Researcher: A histidine on a loop marks the site on our target, guanyl-specific ribonuclease C2 from Aspergillus clavatus.

The target sequence is DCDYTCGSHCYSASAVSDAQSAGYQLYSAGQSVGRSRYPHQYRNYEGFNFPVSGNYYEWPILSSGSTYNGGSPGADRVVFNDNDELAGLITHTGASGNGFVACSGW

The starting design, an 85-residue minibinder, is MSPKGKKLKKKLMANEDEKEFFKKHPELIKVILEYFEKEGIDFEEFTDPGELRDEVRFAMYAFAKKLRKEYGLGEDDVDFSFLFQ

Predicted starting complex, target first:
Amino acid sequence: DCDYTCGSHCYSASAVSDAQSAGYQLYSAGQSVGRSRYPHQYRNYEGFNFPVSGNYYEWPILSSGSTYNGGSPGADRVVFNDNDELAGLITHTGASGNGFVACSGW
Amino acid sequence: MSPKGKKLKKKLMANEDEKEFFKKHPELIKVILEYFEKEGIDFEEFTDPGELRDEVRFAMYAFAKKLRKEYGLGEDDVDFSFLFQ
């Protein structure tokens, strides 16, 4: 069973934890990868009610299970804050325009 | 519309989720193109819809910032959330 679901993509809690750790490691080093420079600030214009506060950052999570390392980011993002706390998962899949919708499970 | 503008429109309209948004806000296609040209972004190289959508978000952030500056508006004075919905 899936701990989180983004569109048709199933993620375990460990997959999310691994992705978050990779993203936060780059964030804490002031580094980014990919053309769109992940991780980068997520401003929450969608108005998601995250269970943690702070500044938020989005980082790709790949349905393949591989850690994002540049290249194609896919539709799904782990969102974490300044203190490496998981805020949630969001996805472009099913969202209007350039928006996100919440994945299930958080 | 310019040839690059027509290409961008085609690329944005190819995704059913994005199609309805850009039908409502066709003026934003030009805004996005101007941002991409100014920043040197070659949108034709994007093969991943998620990456294009994030770059469009950057364009929308820049547009909102530009509008706030032009009209002397603070962060709380105008709700630009429609640019992301």
């Amino acid at each position: 069973d899936c701990d989180y679901t983004c569109g048709s993509h199933c993620y375990s809690a460990s997959a999310v934890s691994d992705a978050q750790s990779a993203g936060y490691q780059l964030y804490s080093a002031g580094q980014s990868v990919g053309r769109s420079r992940y991780p980068h600030q997520y401003r929450n214009y969608e108005g998601f009610n995250f269970p943690v506060s702070g500044n938020y950052y989005e980082w790709p999570i790949l349905s393949s299970g591989s850690t994002y390392n540049g290249g194609s980011p896919g539709a799904d993002r782990v969102v974490f804050n300044d203190n490496d706390e998981l805020a949630g998962l969001i996805t472009h899949t099913g969202a209007s325009g350039n928006g996100f919708v919440a994945c299930s499970g958080w | 519309m310019s040839p690059k503008g027509k290409k961008l429109k085609k690329k944005l309209m190819a995704n059913e989720d994005e199609k309805e948004f850009f039908k409502k806000h066709p003026e934003l296609i030009k805004v996005i193109l101007e941002y991409f040209e100014k920043e040197g972004i070659d949108f034709e190289e994007f093969t991943d819809p998620g990456e294009l959508r994030d770059e469009v978000r950057f364009a929308m952030y820049a547009f909102a910032k530009k509008l706030r500056k032009e009209y002397g508006l603070g962060e709380d004075d105008v709700d630009f959330s429609f640019l992301f919905q």

Modeller: That is target His92, which meets Arg53 and Asp54 on the binder's fourth helix. Every structure and outcome here is predicted, and none is measured.

Researcher: Which way does binding move with D17H, E51F and Y61E?

Modeller: Sharply downward, in the prediction. Originally, binder Asp17 in helix 2 hydrogen-bonds to target Gly94 and Gly97. In helix 4, binder Glu51 rests against target Arg35 and Pro73, and binder Tyr61 against target Arg43 and Tyr45. The mutant has no reliable pose, so blame cannot be assigned. The start remains the running best.

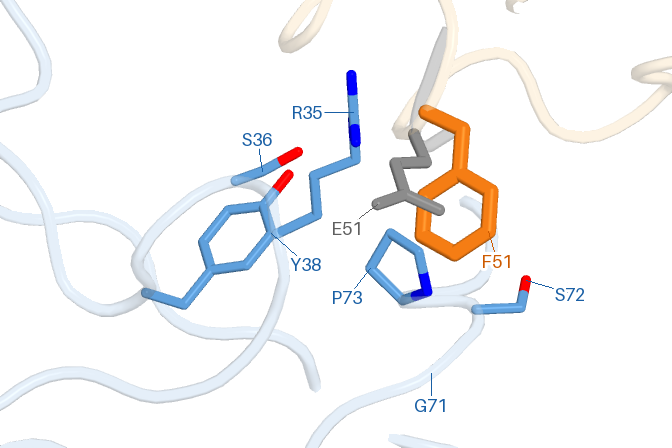
E51F near target Arg35, Ser36 and Pro73, with the old side chain gray, the new one orange and target residues blue. Here and below, any dashes link polar atoms that lie close in one sampled model; some don't hold up in repeat predictions, and the text doesn't count them.

Researcher: Would dropping the D17P, F46V and E55L mutant mean missing a better binder?

Modeller: Yes, it is predicted to bind better. Binder Pro17 trades target Gly94 for contact with Ser96, keeping the backbone bond to Gly97. The binder's smaller loop residue Val46 still meets target Arg35, and binder Leu55 replaces a hydrogen bond to target Ser36 with packing. Proline may steady the backbone, but no mutation is isolated. All three carry forward.

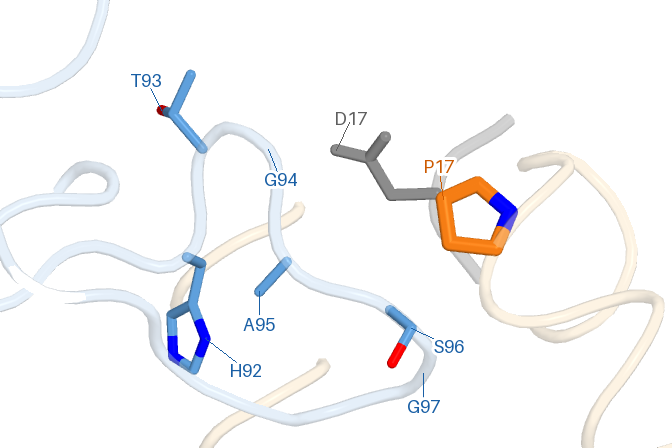
D17P beside target Gly94, Ser96 and Gly97.

Researcher: True or false: the D54R and V56L mutant binds about as well as the running best.

Modeller: False; predicted binding is far worse, with no dependable pose. Binder Asp54 normally hydrogen-bonds to target Tyr38 and His92 and forms a salt bridge with target Arg77, while binder Val56 touches target Asn98. A long, positive side chain facing that arginine plausibly fits badly, though Leu56 could contribute. Neither is kept.

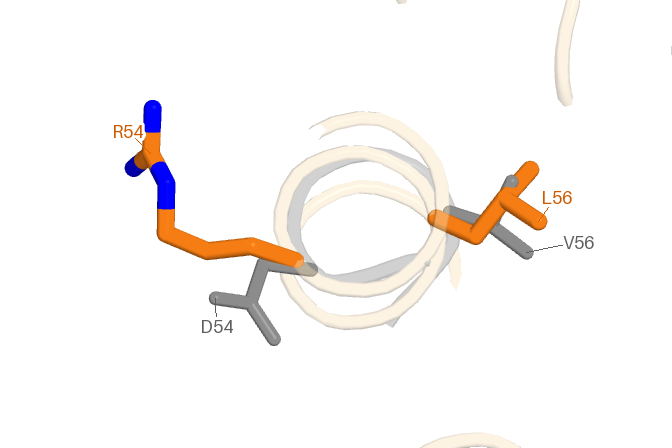
D54R and V56L, with the old binder laid onto the new pose and no target residue close enough to draw.

Researcher: Predict how R53N with Q85H shifts affinity.

Modeller: Downward; expected affinity drops, so both are left behind. Binder Asn53 still touches target His92 and Asn98 but lacks arginine's hydrogen bonds to the target backbone at His92 and Gly97, probably for want of reach. At the binder's tail, His85 loses the backbone bonds to target Ser96 and Gly97. Binder Pro17 also loses its bond to target Gly97, although binder Glu39 gains a salt bridge with target Arg37.

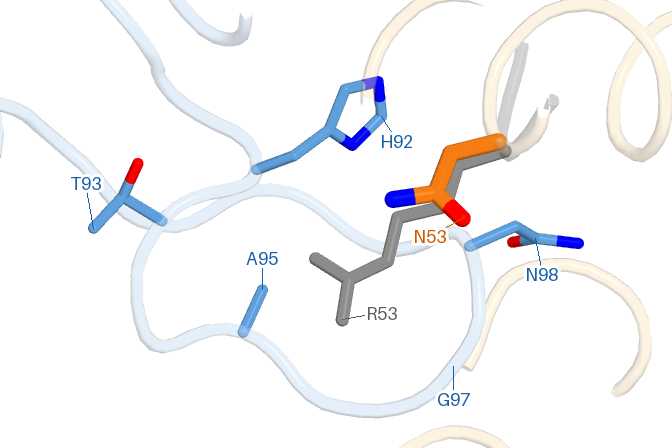
R53N beside target His92, Gly97 and Asn98.

Researcher: Where does binding go with G50N?

Modeller: Slightly upward, as modelled. Binder Gly50 in helix 4 only grazes the target, whereas asparagine settles against target Gly74, Ala75 and His92, apparently filling a little spare room. Binder Arg57 also gains a hydrogen bond to target Asn98. This becomes the running best.

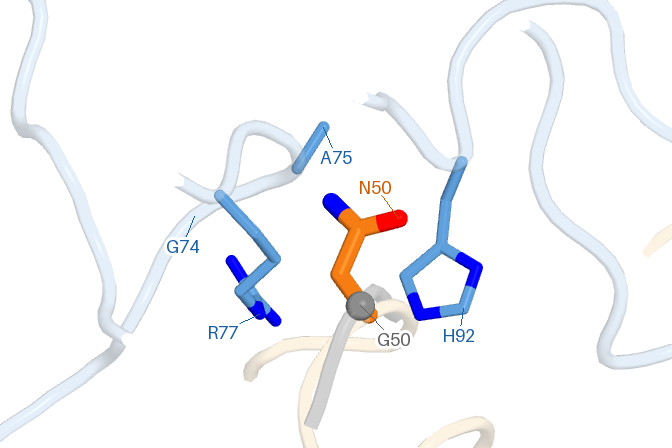
G50N among target Gly74, Ala75, Arg77 and His92.

Researcher: If I leave out the R53Q, S81I and L83Q mutant, do I miss a better binder?

Modeller: No, drop it; computed binding falls steeply. In the running best, binder Arg53 bonds to the target backbone at His92, Ala95 and Gly97. In the binder's tail, Ser81 skims target Tyr45 and the Leu83 backbone bonds to target Asn98. Losing arginine again may matter, but the mutant has no trustworthy pose to confirm that.

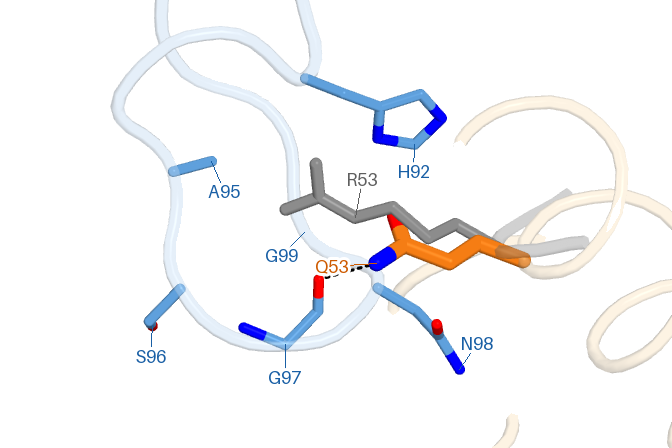
R53Q near target His92, Ala95 and Gly97.

Researcher: Claim: the mutant with Q85H alone and the running best bind about equally. True or false?

Modeller: True, they are predicted to be about equal, and Gln85 stays. Binder His85 keeps the backbone bond to target Gly97 and adds others to target Asn98 and Gly99, while binder Arg57 loses a bond to target Asn98. This terminal residue bonds through its backbone, which may explain the tolerance. It also suggests R53N was the costly half of the earlier pair.

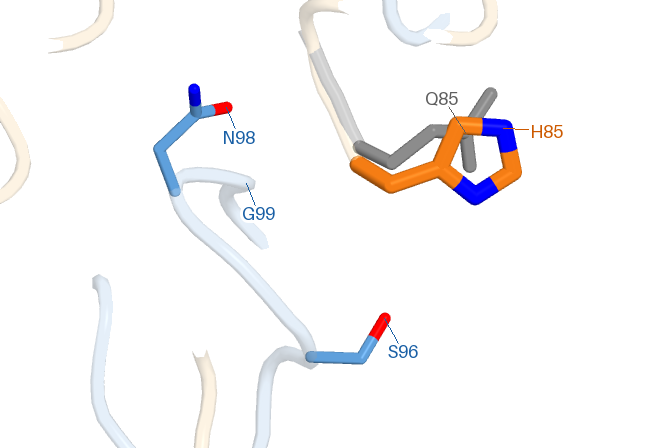
Q85H beside target Ser96, Asn98 and Gly99.

Researcher: What shift in affinity do you predict for D54E with Q85L?

Modeller: A drop is expected, so neither carries forward. Binder Glu54 retains hydrogen bonds to target Tyr38 and His92 but loses the salt bridge to target Arg77, while staying near negatively charged target Glu58. Binder Leu85 bonds through its backbone to target Ser96 instead of Gly97, and binder Asp48, Glu51 and Leu55 lose some packing. The longer acid may sit poorly here, though its effect is not isolated.

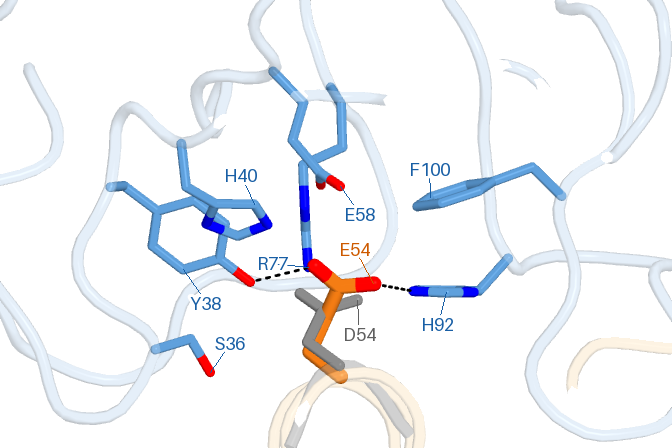
D54E among target Tyr38, Glu58, Arg77 and His92.

Researcher: Which direction does binding take with E18L and R57S?

Modeller: Upward, by a large predicted margin. Binder Leu18 in helix 2 extends glutamate's contact with target Gly97 to Asn98. Binder Ser57 just rests against target Asn98, giving up arginine's hydrogen bonds there, its salt bridge with target Glu46 and its contact with target Phe100. Elsewhere, binder Glu45 and Glu51 gain hydrogen bonds to target Arg35 and Ser36, respectively. The contacts alone hardly explain so large a gain; perhaps leucine packs better, or removing a bulky charge eases the fit. Both join the running best.

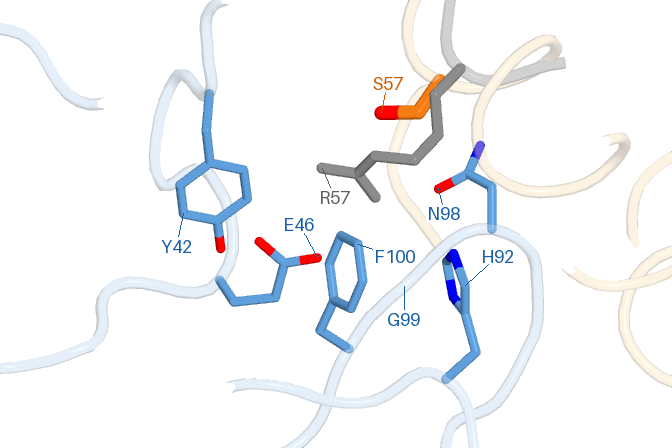
R57S near target Glu46, Asn98 and Phe100.

Researcher: Would taking E75D off the panel cost me a better binder?

Modeller: No, modelled binding is about the same, and Glu75 stays. This binder loop residue forms a salt bridge with target Arg43, whereas the shorter aspartate makes no lasting contact. Binder Tyr61 also slips off target Tyr45. The bridge therefore seems to add little, as is common for exposed charge pairs.

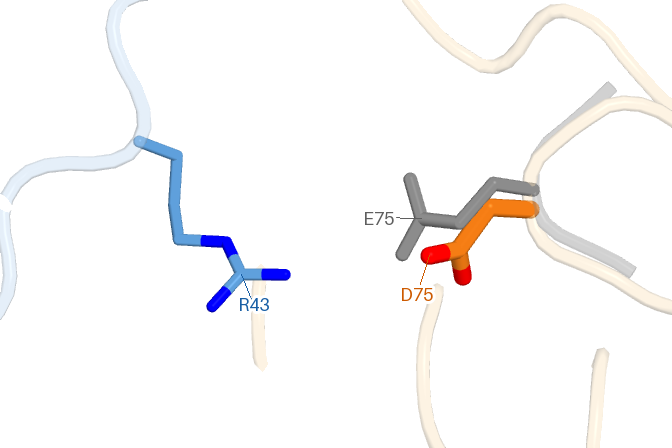
E75D with target Arg43.

Researcher: True or false: combining D54R, Y61E and R68Y leaves binding about level with the running best.

Modeller: False; it is predicted to be far weaker, with no convincing pose, and none is kept. The mutant replaces binder Asp54, the partner of target Arg77, and binder Tyr61, which hydrogen-bonds to target Arg43 and lies against target Tyr45. Binder Arg68, further along helix 4, only brushes that tyrosine. D54R and Y61E each appear in an earlier steep loss, but never alone.

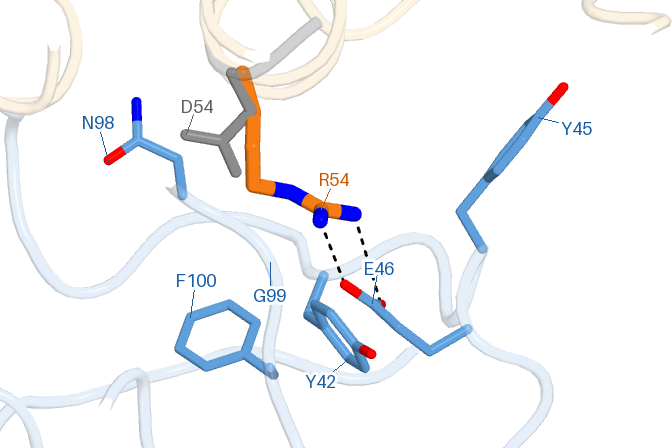
D54R with the old binder laid onto the new pose, near target Tyr45, Glu46 and Phe100.

Researcher: Predict the direction of affinity with E39Y, D48Q and F84V.

Modeller: Far downward, by the computation, so the running best stands. Binder Glu39 in helix 3 pairs with target Arg37. In the binder's loops, Asp48 lies against target Ser72 and Pro73 and bonds to the target's Gly74 backbone, while Phe84 meets target Tyr45. Removing those charges or that ring could each hurt, but the mutant's placement is too uncertain to say.

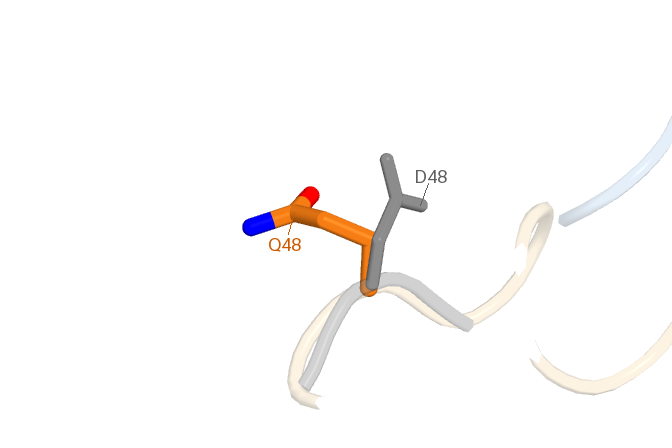
D48Q with the old binder laid onto the new pose and no target residue near enough to show.

Researcher: How does binding move with N50D, S57R and F63Y?

Modeller: Steeply downward in the prediction, without a credible pose, so all are set aside. Binder Asn50 lies against target Gly74, Ala75 and His92, binder Ser57 touches target Asn98, and binder Phe63 has no stable target contact. Another acid near binder Asp54 might bring repulsion, and restoring Arg57 might bring crowding, but neither idea is tested separately.

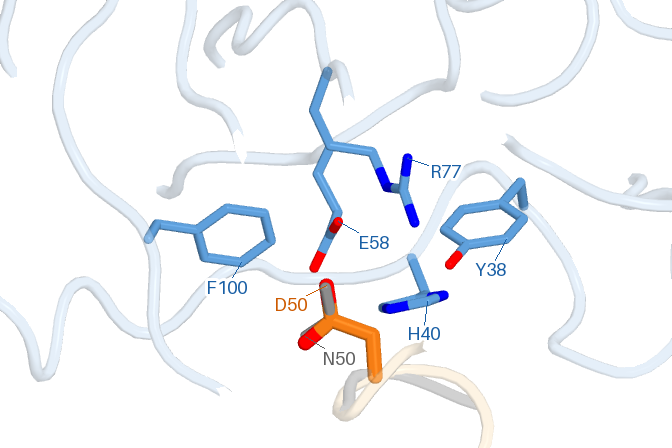
N50D with the old binder laid onto the new pose, near target Tyr38, Glu58 and Arg77.

Researcher: Would I miss a better binder by dropping F58Q?

Modeller: No; predicted binding declines, and Phe58 stays. That ring on binder helix 4 lies against target His40 and Glu58. Glutamine adds a hydrogen bond to the histidine but loses the glutamate contact, and binder Glu45, Glu51 and Tyr61 lose contacts too. A flexible polar group seems a poor substitute for a broad aromatic face here.

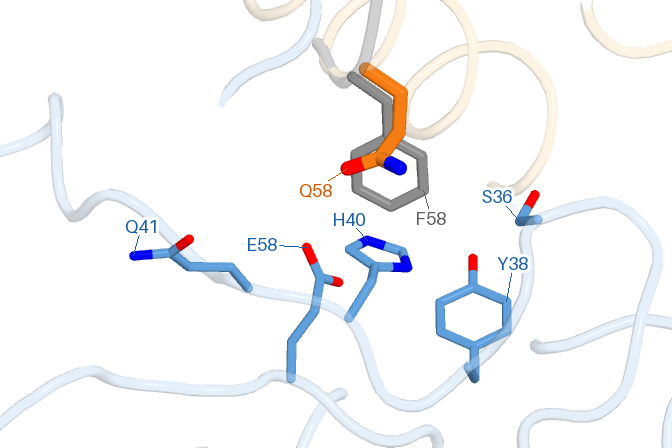
F58Q beside target Tyr38, His40 and Glu58.

Researcher: Which design is best overall?

Modeller: The one carrying D17P, E18L, F46V, G50N, E55L and R57S. It is predicted to bind far better than the start, with a confidently modelled interface.

Its sequence is MSPKGKKLKKKLMANEPLKEFFKKHPELIKVILEYFEKEGIDFEEVTDPNELRDLVSFAMYAFAKKLRKEYGLGEDDVDFSFLFQ

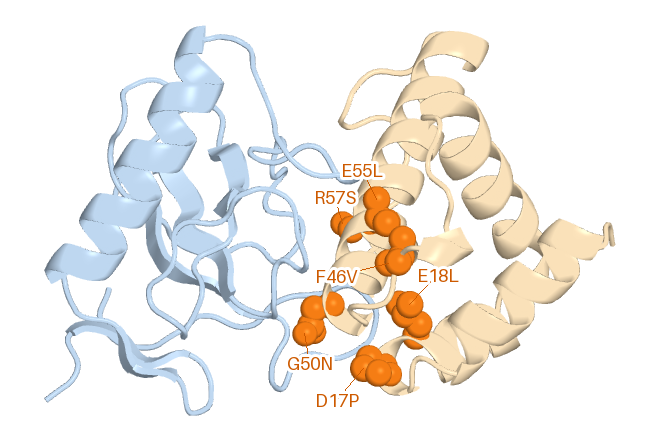
The whole final complex, with the target pale blue, the binder pale orange and side chains that differ from the start as orange spheres.

Researcher: What does this target want from a binder?

Modeller: The predictions favor an interface centred on binder helix 4: Arg53 reaching the target backbone around His92, a short acid at 54 pairing with target Arg77, Asn50 filling the space by target Gly74, and aromatic rings at 58 and 61 against target His40 and Tyr45, respectively. They also favor binder Leu18 together with a small Ser57 beside target Asn98, and binder Pro17, Val46 and Leu55 as a set. Among these, only positions 50 and 58 have support from single mutations.

The binder tolerates E75D and Q85H. The predictions argue against swapping its Phe58 for glutamine and, less certainly because those mutations come in groups, against shortening Arg53, lengthening Asp54 or reversing its charge, placing acids at 50 or 61, or restoring arginine at 57.